Reshaping a minibinder against an AraC effector-binding domain

The starting design was an 84-residue, four-helix minibinder that lay across the helices and neighbouring loops of its target, an AraC effector-binding domain-containing protein from the Terrabacteria group.

Target sequence: MQKPEILLLDDIQLVGREYRTTLDNDQYFQDIPRFYNDFGANEHYLHIPNRAKPDLAYGVACHFADDESFSFLIGEEVSSVDPEPVEGLVPFVVPGGKYAMFKVGPLDEAQDVRRYIYGTWLPHSHYERREGPDFEVTDVCHNYFSSGVHVIIYIPLQ

Starting binder sequence: MSEEVKKIIKEKIDKAIELMKKYVEENDIEAYYELKNIRKEVLKIYLEDEEEFEEFYEELFEESKGGKYQYAGLRPFIMMLALF

Backbone model:
Amino acid sequence: MQKPEILLLDDIQLVGREYRTTLDNDQYFQDIPRFYNDFGANEHYLHIPNRAKPDLAYGVACHFADDESFSFLIGEEVSSVDPEPVEGLVPFVVPGGKYAMFKVGPLDEAQDVRRYIYGTWLPHSHYERREGPDFEVTDVCHNYFSSGVHVIIYIPLQ
Amino acid sequence: MSEEVKKIIKEKIDKAIELMKKYVEENDIEAYYELKNIRKEVLKIYLEDEEEFEEFYEELFEESKGGKYQYAGLRPFIMMLALF
């Protein structure tokens, strides 16, 4: 596994579709691909107003509950939040601050990278996880084989 | 890249689209594991000649906007590959 890049990010204003899943029995491993398929195949991204970076899809793990359920929001960065609501879409701000950035290449599996981050890298680092969402970014408009990256995982750090 | 290899890649993409529909619409967990196997098969072809594969895949991506890979096919498949 490569070392992450450590970045200081500004707030990222998103608008997206919020899906619900659970940590129980690793159900989210099966659910999240279904959410991305729904978002893409049904073209939910086309209804986002004021799209700032339309090539980039964001996936955000958020709204965790005590029963192990959580939301996975799929959306895009917007330049402003339109005051007129769009059915099925909600705003979400990824908080600015320090993040560890992990690039997942075409030979990697994202779930293995996530296990490495939380099981090995973070515990042996000098960093502590900051309260806030994990998120991932995918370039859905370019061939990720040529970029050498299929998804970028961001972990909040103190 | 030979026309035979291009045909094989297209067939694997078509199969992956069908399996994704079974997984999503029918909760077919076996389709999910078959999708993972197709990803591995495509990656083996990619590793044999990365530059030629990238050029051909870009052609498929552009074709998907107006052909049988339109809308329900290639974009979800690309996102699915990114998750595995």
């Amino acid at each position: 596994m490569q070392k992450p890049e450590i970045l200081l990010l500004d707030d990222i204003q998103l608008v997206g579709r919020e899906y619900r899943t659970t940590l129980d029995n690793d159900q989210y491993f099966q659910d999240i691909p279904r959410f991305y398929n729904d978002f893409g195949a049904n073209e939910h991204y086309l209804h986002i107003p004021n799209r700032a970076k339309p090539d980039l899809a964001y996936g955000v793990a958020c709204h965790f509950a005590d029963d192990e359920s959580f939301s996975f929001l799929i959306g895009e960065e917007v330049s402003s939040v339109d005051p007129e609501p769009v059915e099925g879409l909600v705003p979400f701000v990824v908080p600015g601050g320090k993040y560890a950035m992990f690039k997942v290449g075409p030979l990697d599996e994202a779930q293995d990278v996530r296990r490495y981050i939380y099981g090995t890298w973070l515990p042996h680092s000098h960093y502590e996880r900051r309260e806030g969402p994990d998120f991932e970014v995918t370039d859905v408009c370019h061939n990720y084989f040529s970029s050498g990256v299929h998804v970028i995982i961001y972990i909040p750090l103190q | 890249m030979s026309e035979e290899v291009k045909k094989i890649i297209k067939e694997k993409i078509d199969k992956a689209i069908e399996l994704m529909k079974k997984y999503v619409e029918e909760n077919d967990i076996e389709a999910y594991y078959e999708l993972k196997n197709i990803r591995k098969e495509v990656l083996k072809i990619y590793l044999e000649d990365e530059e030629e594969f990238e050029e051909f895949y870009e052609e498929l991506f552009e074709e998907s906007k107006g052909g049988k890979y339109q809308y329900a096919g290639l974009r979800p498949f690309i996102m699915m590959l990114a998750l595995f």

The binder's first helix rested on target Arg34 and Asn37, while Arg39 on its second helix hydrogen-bonded to the backbone of target Pro106 and Asp108. The second and third helices gathered around target Phe145, and the fourth reached target Pro33, Tyr36 and Tyr45. All the structures and changes in binding described here were computed; none was measured. Each mutant was built on, and compared with, the current lead, initially the starting design. Substitutions always refer to the binder.

The first mutant combined Tyr32→Phe, Arg75→Trp and Leu83→Phe, and was predicted to perform like the starting design. In a shifted pose, Trp75 gave up the arginine's hydrogen bond to target Tyr45 for one to the backbone of target Tyr36. Phe32 settled against target Phe29, but Phe83 lacked the leucine's contact with target Pro33. Gains and losses may have cancelled, and none of the substitutions was kept.

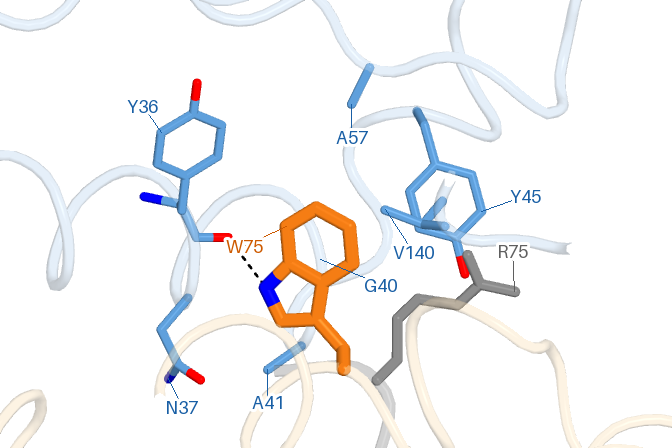
Arg75→Trp near target Tyr36, Asn37, Gly40 and Tyr45, with the old side chain gray, the new one orange and target residues blue. Each close-up shows one of several predicted models, with close polar atoms joined by dashes; the description keeps to bonds found in a majority of the models.

With Met20→Ser, Tyr32→Phe and Leu83→His, the modelled hold on the target was firmer, and this mutant became the current lead. The pose shifted, Ser20 added a hydrogen bond to target Asn37, and Phe32 lay against target Pro33. His83 kept the leucine's contact with target Tyr36 while hydrogen-bonding to target Thr138. A ring that can both pack and hydrogen-bond plausibly suited this partly polar site.

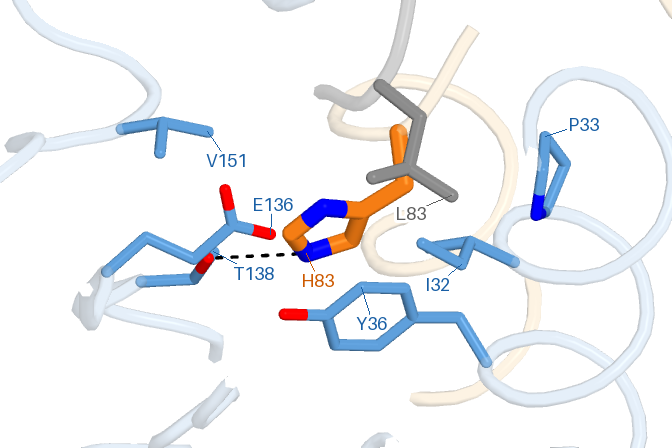
Leu83→His beside target Tyr36, Glu136, Thr138 and Val151.

Tyr23→Phe, Leu47→Lys and Pro76→Val together appeared to boost predicted binding, and were carried forward. Phe23 stayed on target Pro33 and Arg34 without the tyrosine's backbone hydrogen bonds, so those seemed dispensable. Lys47 and Val76 kept their predecessors' partners, target Leu107 and Gly40/Ala41 respectively. Elsewhere, binder Arg39 gained a salt bridge to target Glu109, which may have contributed.

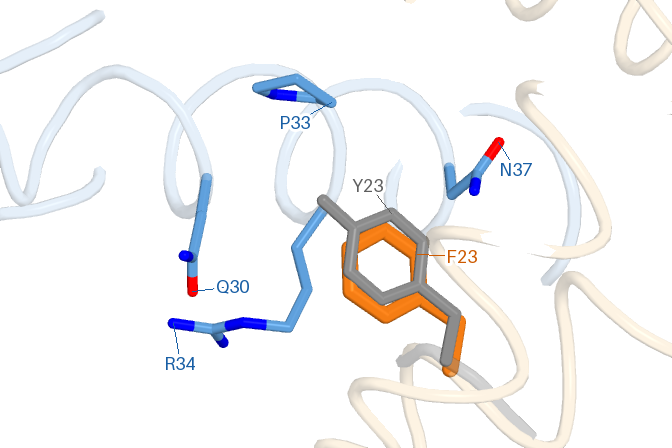
Tyr23→Phe with target Gln30, Pro33, Arg34 and Asn37.

The substitutions Phe23→Met, Tyr46→Pro and Glu54→Phe sharply reduced predicted affinity, leaving no reliable placement of the binder. In the current lead, Tyr46 had covered target Pro106, Leu107 and Phe145, and Glu54 had touched target Phe145 and Ser146. Proline removes that ring and tends to break helices, making it a natural suspect, though Phe23's ring on target Pro33 went too.

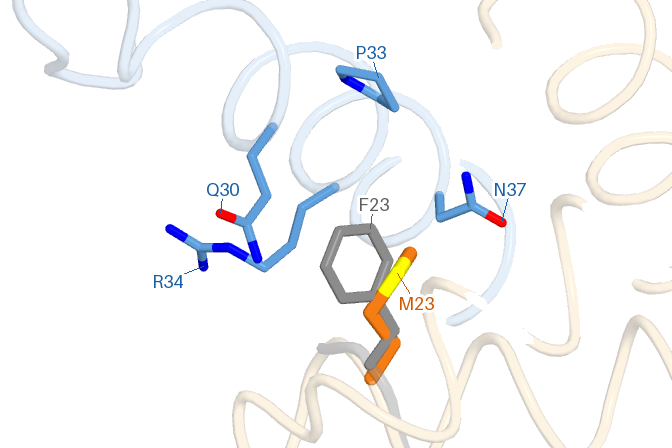
Phe23→Met alongside target Gln30, Pro33, Arg34 and Asn37.

When Phe53→Val, Val76→Phe and His83→Val were introduced, modelled binding was greatly weakened. Val53 no longer reached target Phe145, and the bulky Phe76 left target Gly40 and Ala41 for Asn37. Val83 still touched target Tyr36 but could not make the histidine's hydrogen bonds to target Glu136 and Thr138. Any of these could have been costly.

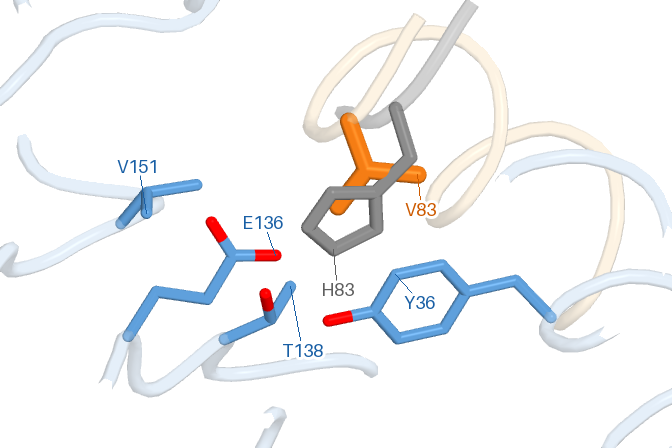
His83→Val near target Tyr36, Glu136, Thr138 and Val151.

The mutant carrying Arg39→Tyr, Leu43→Ile and Lys47→Leu was predicted to underperform the current lead. Tyr39 hydrogen-bonded to target His150 and the Pro106 backbone, but lost the arginine's links to target Asp108 and Glu109. Ile43 moved from target Leu107 to Pro106, while Leu47 stayed on Leu107. Removing a positive charge beside an acidic loop was a likely cost.

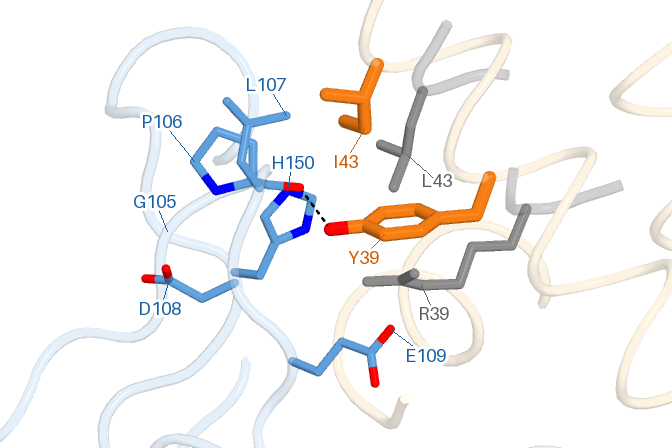
Arg39→Tyr and Leu43→Ile by target Pro106, Leu107, Asp108, Glu109 and His150.

Judged against the current lead, Phe23→Tyr, Phe53→Tyr and His83→Phe gave a far looser predicted hold, with no trustworthy pose. Tyr23 had been accommodated earlier, so suspicion fell more on the others. Tyr53 added a hydroxyl to a ring that had lain on target Phe145, and Phe83 could not reproduce the hydrogen bonds to target Glu136 and Thr138.

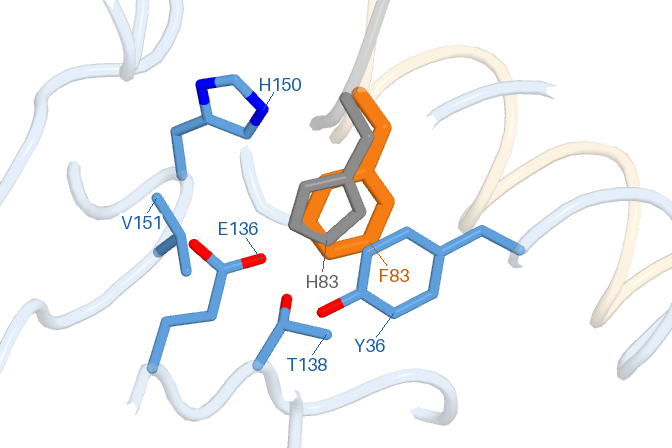
His83→Phe with target Tyr36, Glu136, Thr138 and Val151.

Leu35→Asp, Lys68→Met and Met79→Phe appeared to compromise binding severely, and the prediction again settled on no clear pose. Of the original residues, only Met79 had consistently touched the target, at Tyr36, Thr138 and Val140. A rigid ring may have fitted poorly there, or the new charge at binder position 35 may have disturbed the fold.

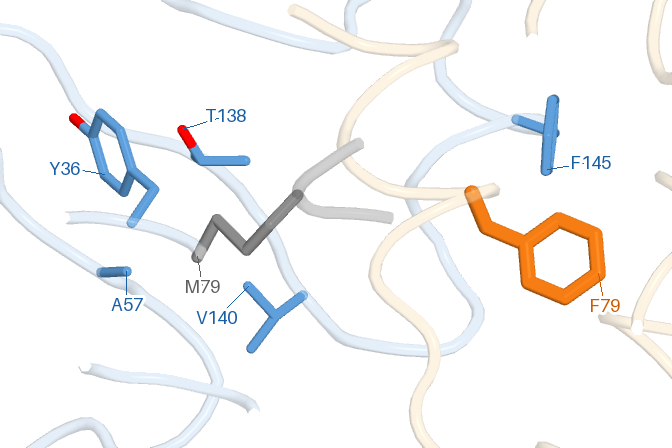
Met79→Phe, with the mutant laid onto the earlier pose, near target Tyr36, Thr138 and Val140.

The Phe23→Gln, Phe53→Ile and Lys68→Ile substitutions lowered computed affinity by a large margin. Gln23 hydrogen-bonded to target Asn37 but left Pro33, and binder Ser20 lost its own bond to Asn37. Ile53 still met target Phe145, and position 68 stayed out of contact. The new polar bond was probably a poor exchange for a ring stacked on proline.

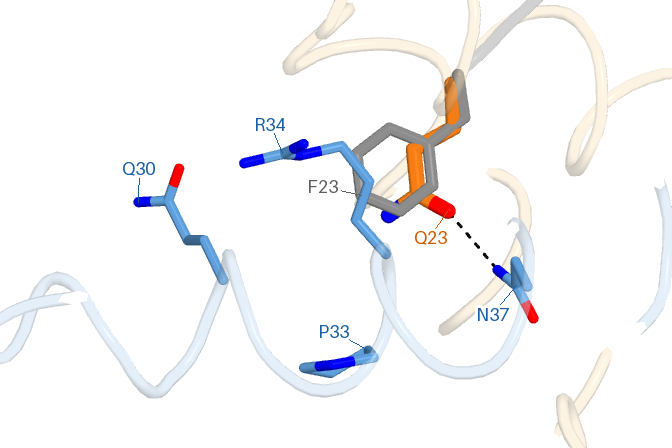
Phe23→Gln beside target Pro33, Arg34 and Asn37.

Introducing Lys21→Phe, Phe23→Ile and Tyr46→Ser also weakened predicted binding greatly. Position 21 made no stable contact before or after, Ile23 came away from target Pro33 and Arg34, and Ser46 only grazed target Phe145. The binder shifted, losing its hydrogen bonds to target Arg34 and Asn37, as might be expected when aromatic supports on separate helices go together.

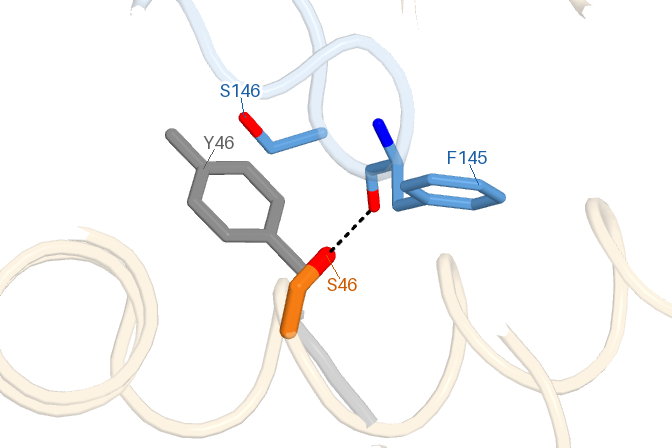
Tyr46→Ser near target Phe145 and Ser146, with the old binder laid onto the new pose.

The mutant with Val24→Asn, Arg39→Asn and Tyr57→Phe fell far below the current lead in the prediction and could not be placed with confidence. Val24 had packed against target Asn37 and Asp38, and Tyr57 against target Phe145. Asparagine at binder position 39, short and neutral, could not form the salt bridge to target Glu109, although the damage could not be assigned to one site.

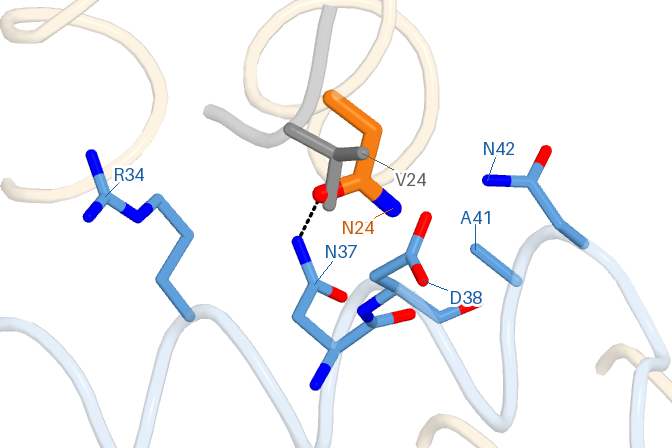
Val24→Asn with target Arg34, Asn37, Asp38 and Ala41.

With Lys21→Glu, Phe32→Ser and Tyr46→Arg, the computed hold was much looser, and the binder adopted a different pose. Ser32 lost the phenylalanine's contacts with target Gln30 and Pro33. Arg46 abandoned target Pro106 and Leu107 and merely brushed Phe145, and Glu21 scarcely reached target Asn37. Those largely nonpolar patches seemed to prefer rings to polar side chains.

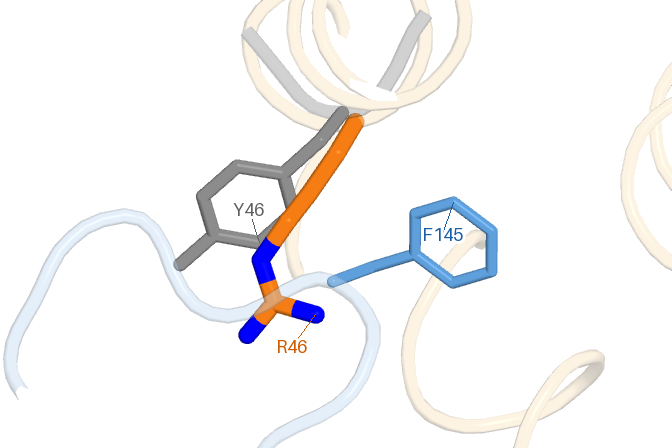
Tyr46→Arg near target Phe145, with the old binder laid onto the new pose.

Lys47→Leu, Arg75→Tyr and His83→Phe appeared to cut predicted binding heavily. Tyr75 spread over target Phe39, Gly40, Tyr45, Ala57 and Val140, giving up the arginine's salt bridge to target Glu76 but also its closeness to the like-charged target Arg51. Phe83, however, moved to target Ile32 and Pro33 without the histidine's hydrogen bonds. Leu47 hardly met target Leu107, and binder Arg39 lost its salt bridge. These losses may have outweighed the new packing.

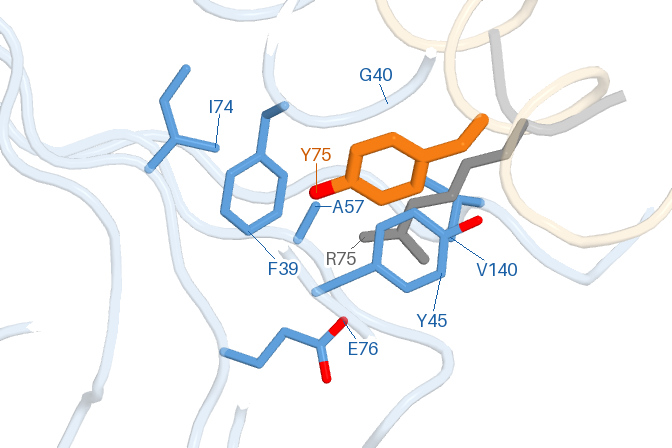
Arg75→Tyr among target Phe39, Gly40, Tyr45, Ala57 and Val140.

The Lys21→Arg, Ile29→Leu and Arg75→Phe substitutions strongly reduced modelled affinity. Arg21 stayed clear of the target, and Leu29 retained the contact with target Gln30. Phe75 found no lasting partner, and nearby binder Val76 and Ile78 lost target Gly40 and Val140 respectively. The fourth helix seemed to have loosened, so a ring at position 75 did not guarantee packing.

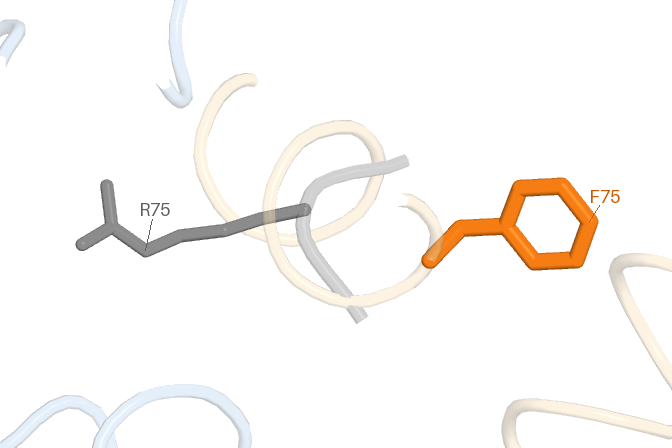
Arg75→Phe, with the old binder laid onto the new pose and no target residue near enough to draw.

When Tyr71→Phe, Ala72→Pro and Arg75→Tyr were introduced, predicted binding improved, and the mutant became the current lead. Phe71 reached target Tyr45, where the tyrosine had made no regular contact, and Pro72 stayed on target Glu43. Tyr75 again covered target Phe39, Gly40, Tyr45 and Val140, this time with binder His83 and Lys47 retained. Aromatic packing around target Tyr45 probably helped, but the earlier Tyr75 mutant showed that the accompanying substitutions mattered.

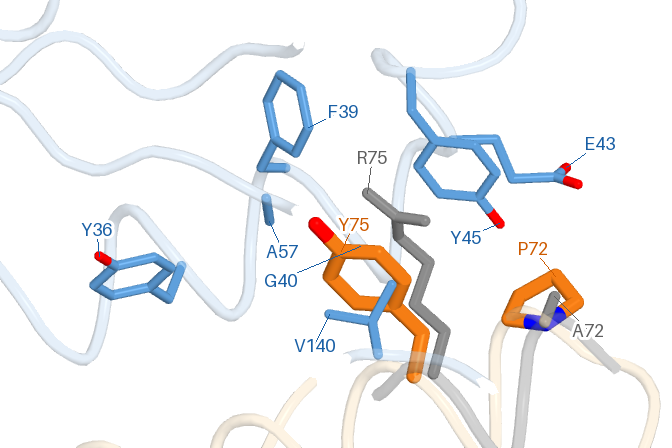
Arg75→Tyr and Ala72→Pro with target Phe39, Gly40, Glu43, Tyr45 and Val140.

The mutant bearing Ile17→Tyr, Phe61→Val and Met80→Val was computed to outperform the current lead, and replaced it. Tyr17 reached target Ala41, which the shorter isoleucine had not held. Val61 kept target Cys141 but released His142, and position 80 still only skimmed target Asn37. Binder Ile78 also regained target Val140. The added packing offered a possible explanation, though no substitution was tested alone.

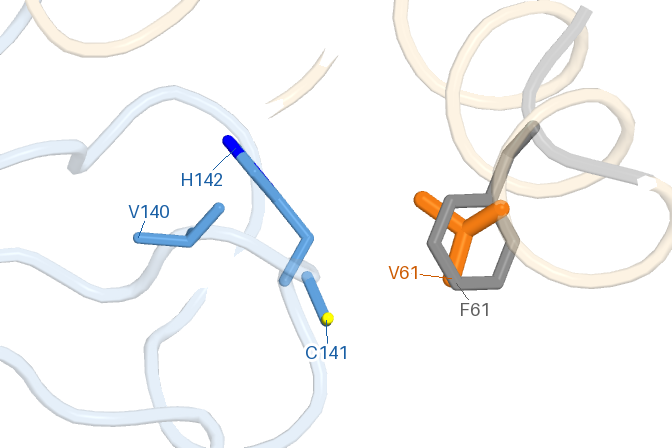
Phe61→Val beside target Val140, Cys141 and His142.

With Arg39→Lys, Tyr57→Met and Glu63→Leu, the predicted hold was neither firmer nor looser, and the current lead stood. Lys39 kept the salt bridge to target Glu109 without the arginine's backbone hydrogen bonds, suggesting that charge mattered most there. Met57 stayed on target His142 but lost the tyrosine's bond to the target Val140 backbone. Position 63 remained out of contact.

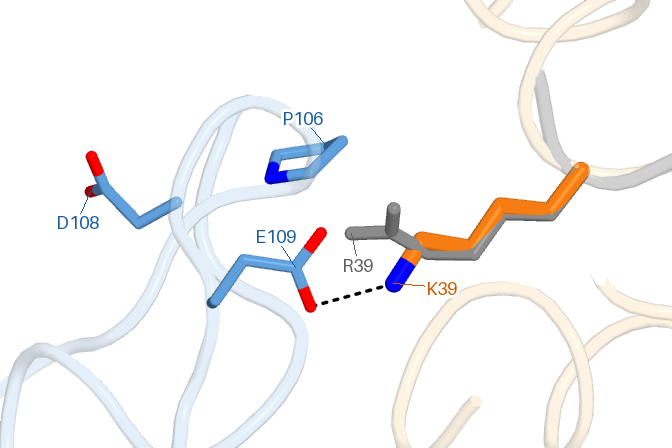
Arg39→Lys near target Pro106, Asp108 and Glu109.

Tyr17→Phe, Glu54→Gln and Phe84→Met appeared neutral in the prediction and were not retained. Phe17 made only glancing contact with target Ala41, as did Met84 with target Pro33 and Asn37. Gln54 traded a hydrogen bond to the target Gly148 backbone for packing on Phe145 and Ser146. New backbone hydrogen bonds from binder Tyr57 and Ala82 may have offset the losses.

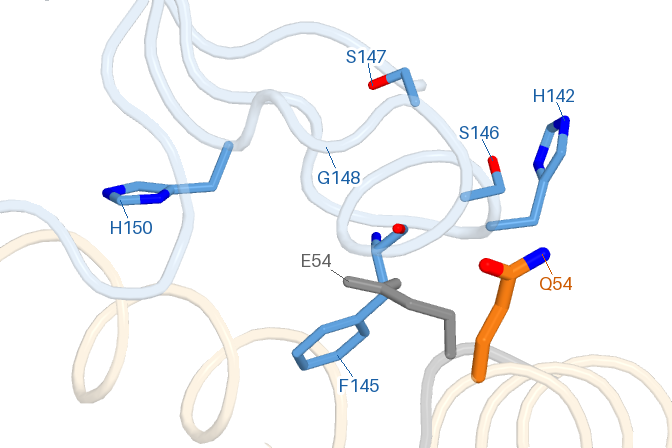
Glu54→Gln with target Phe145, Ser146 and Gly148.

The best design overall was therefore the one that introduced Ile17→Tyr, Phe61→Val and Met80→Val. It also carried Met20→Ser, Tyr23→Phe, Tyr32→Phe, Leu47→Lys, Tyr71→Phe, Ala72→Pro, Arg75→Tyr, Pro76→Val and Leu83→His. It was predicted to bind far better than the starting design, with a confidently modelled interface.

Final binder sequence: MSEEVKKIIKEKIDKAYELSKKFVEENDIEAFYELKNIRKEVLKIYKEDEEEFEEFYEELVEESKGGKYQFPGLYVFIMVLAHF

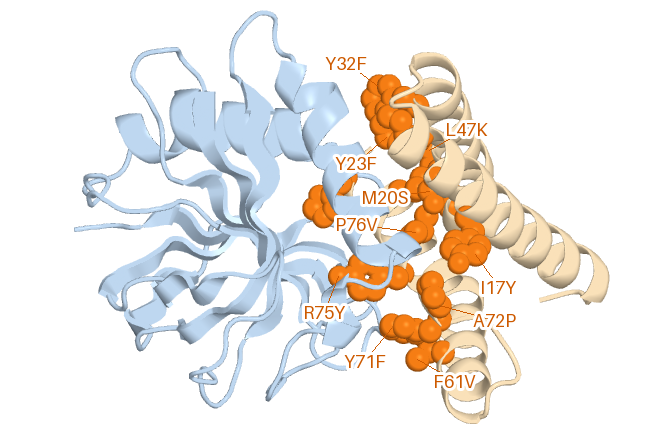
The whole final complex, with the target pale blue, the binder pale orange and side chains that differ from the start as orange spheres.

Because substitutions always came in groups, the target's preferences were inferred from recurring patterns. The predictions favored aromatic rings at binder positions 23 and 32 around target Pro33, and at 46 on target Pro106 and Leu107. They favored Phe71 and Tyr75 together at target Tyr45, with Pro72 alongside, a compact Val76 over target Gly40 and Ala41, and Met79 against target Tyr36. That packing came with polar anchors: arginine or lysine at binder position 39 for target Glu109, and histidine at 83, able to rest on target Tyr36 while hydrogen-bonding to Thr138.

The predictions disfavored combinations that removed the ring at binder positions 23, 32 or 46, neutralized position 39, altered Phe53, or replaced an established His83 with a purely nonpolar residue. Overall, they favored a binder that covers this target's nonpolar patches with well-seated rings and meets the neighbouring polar groups with a matching charge or hydrogen bond.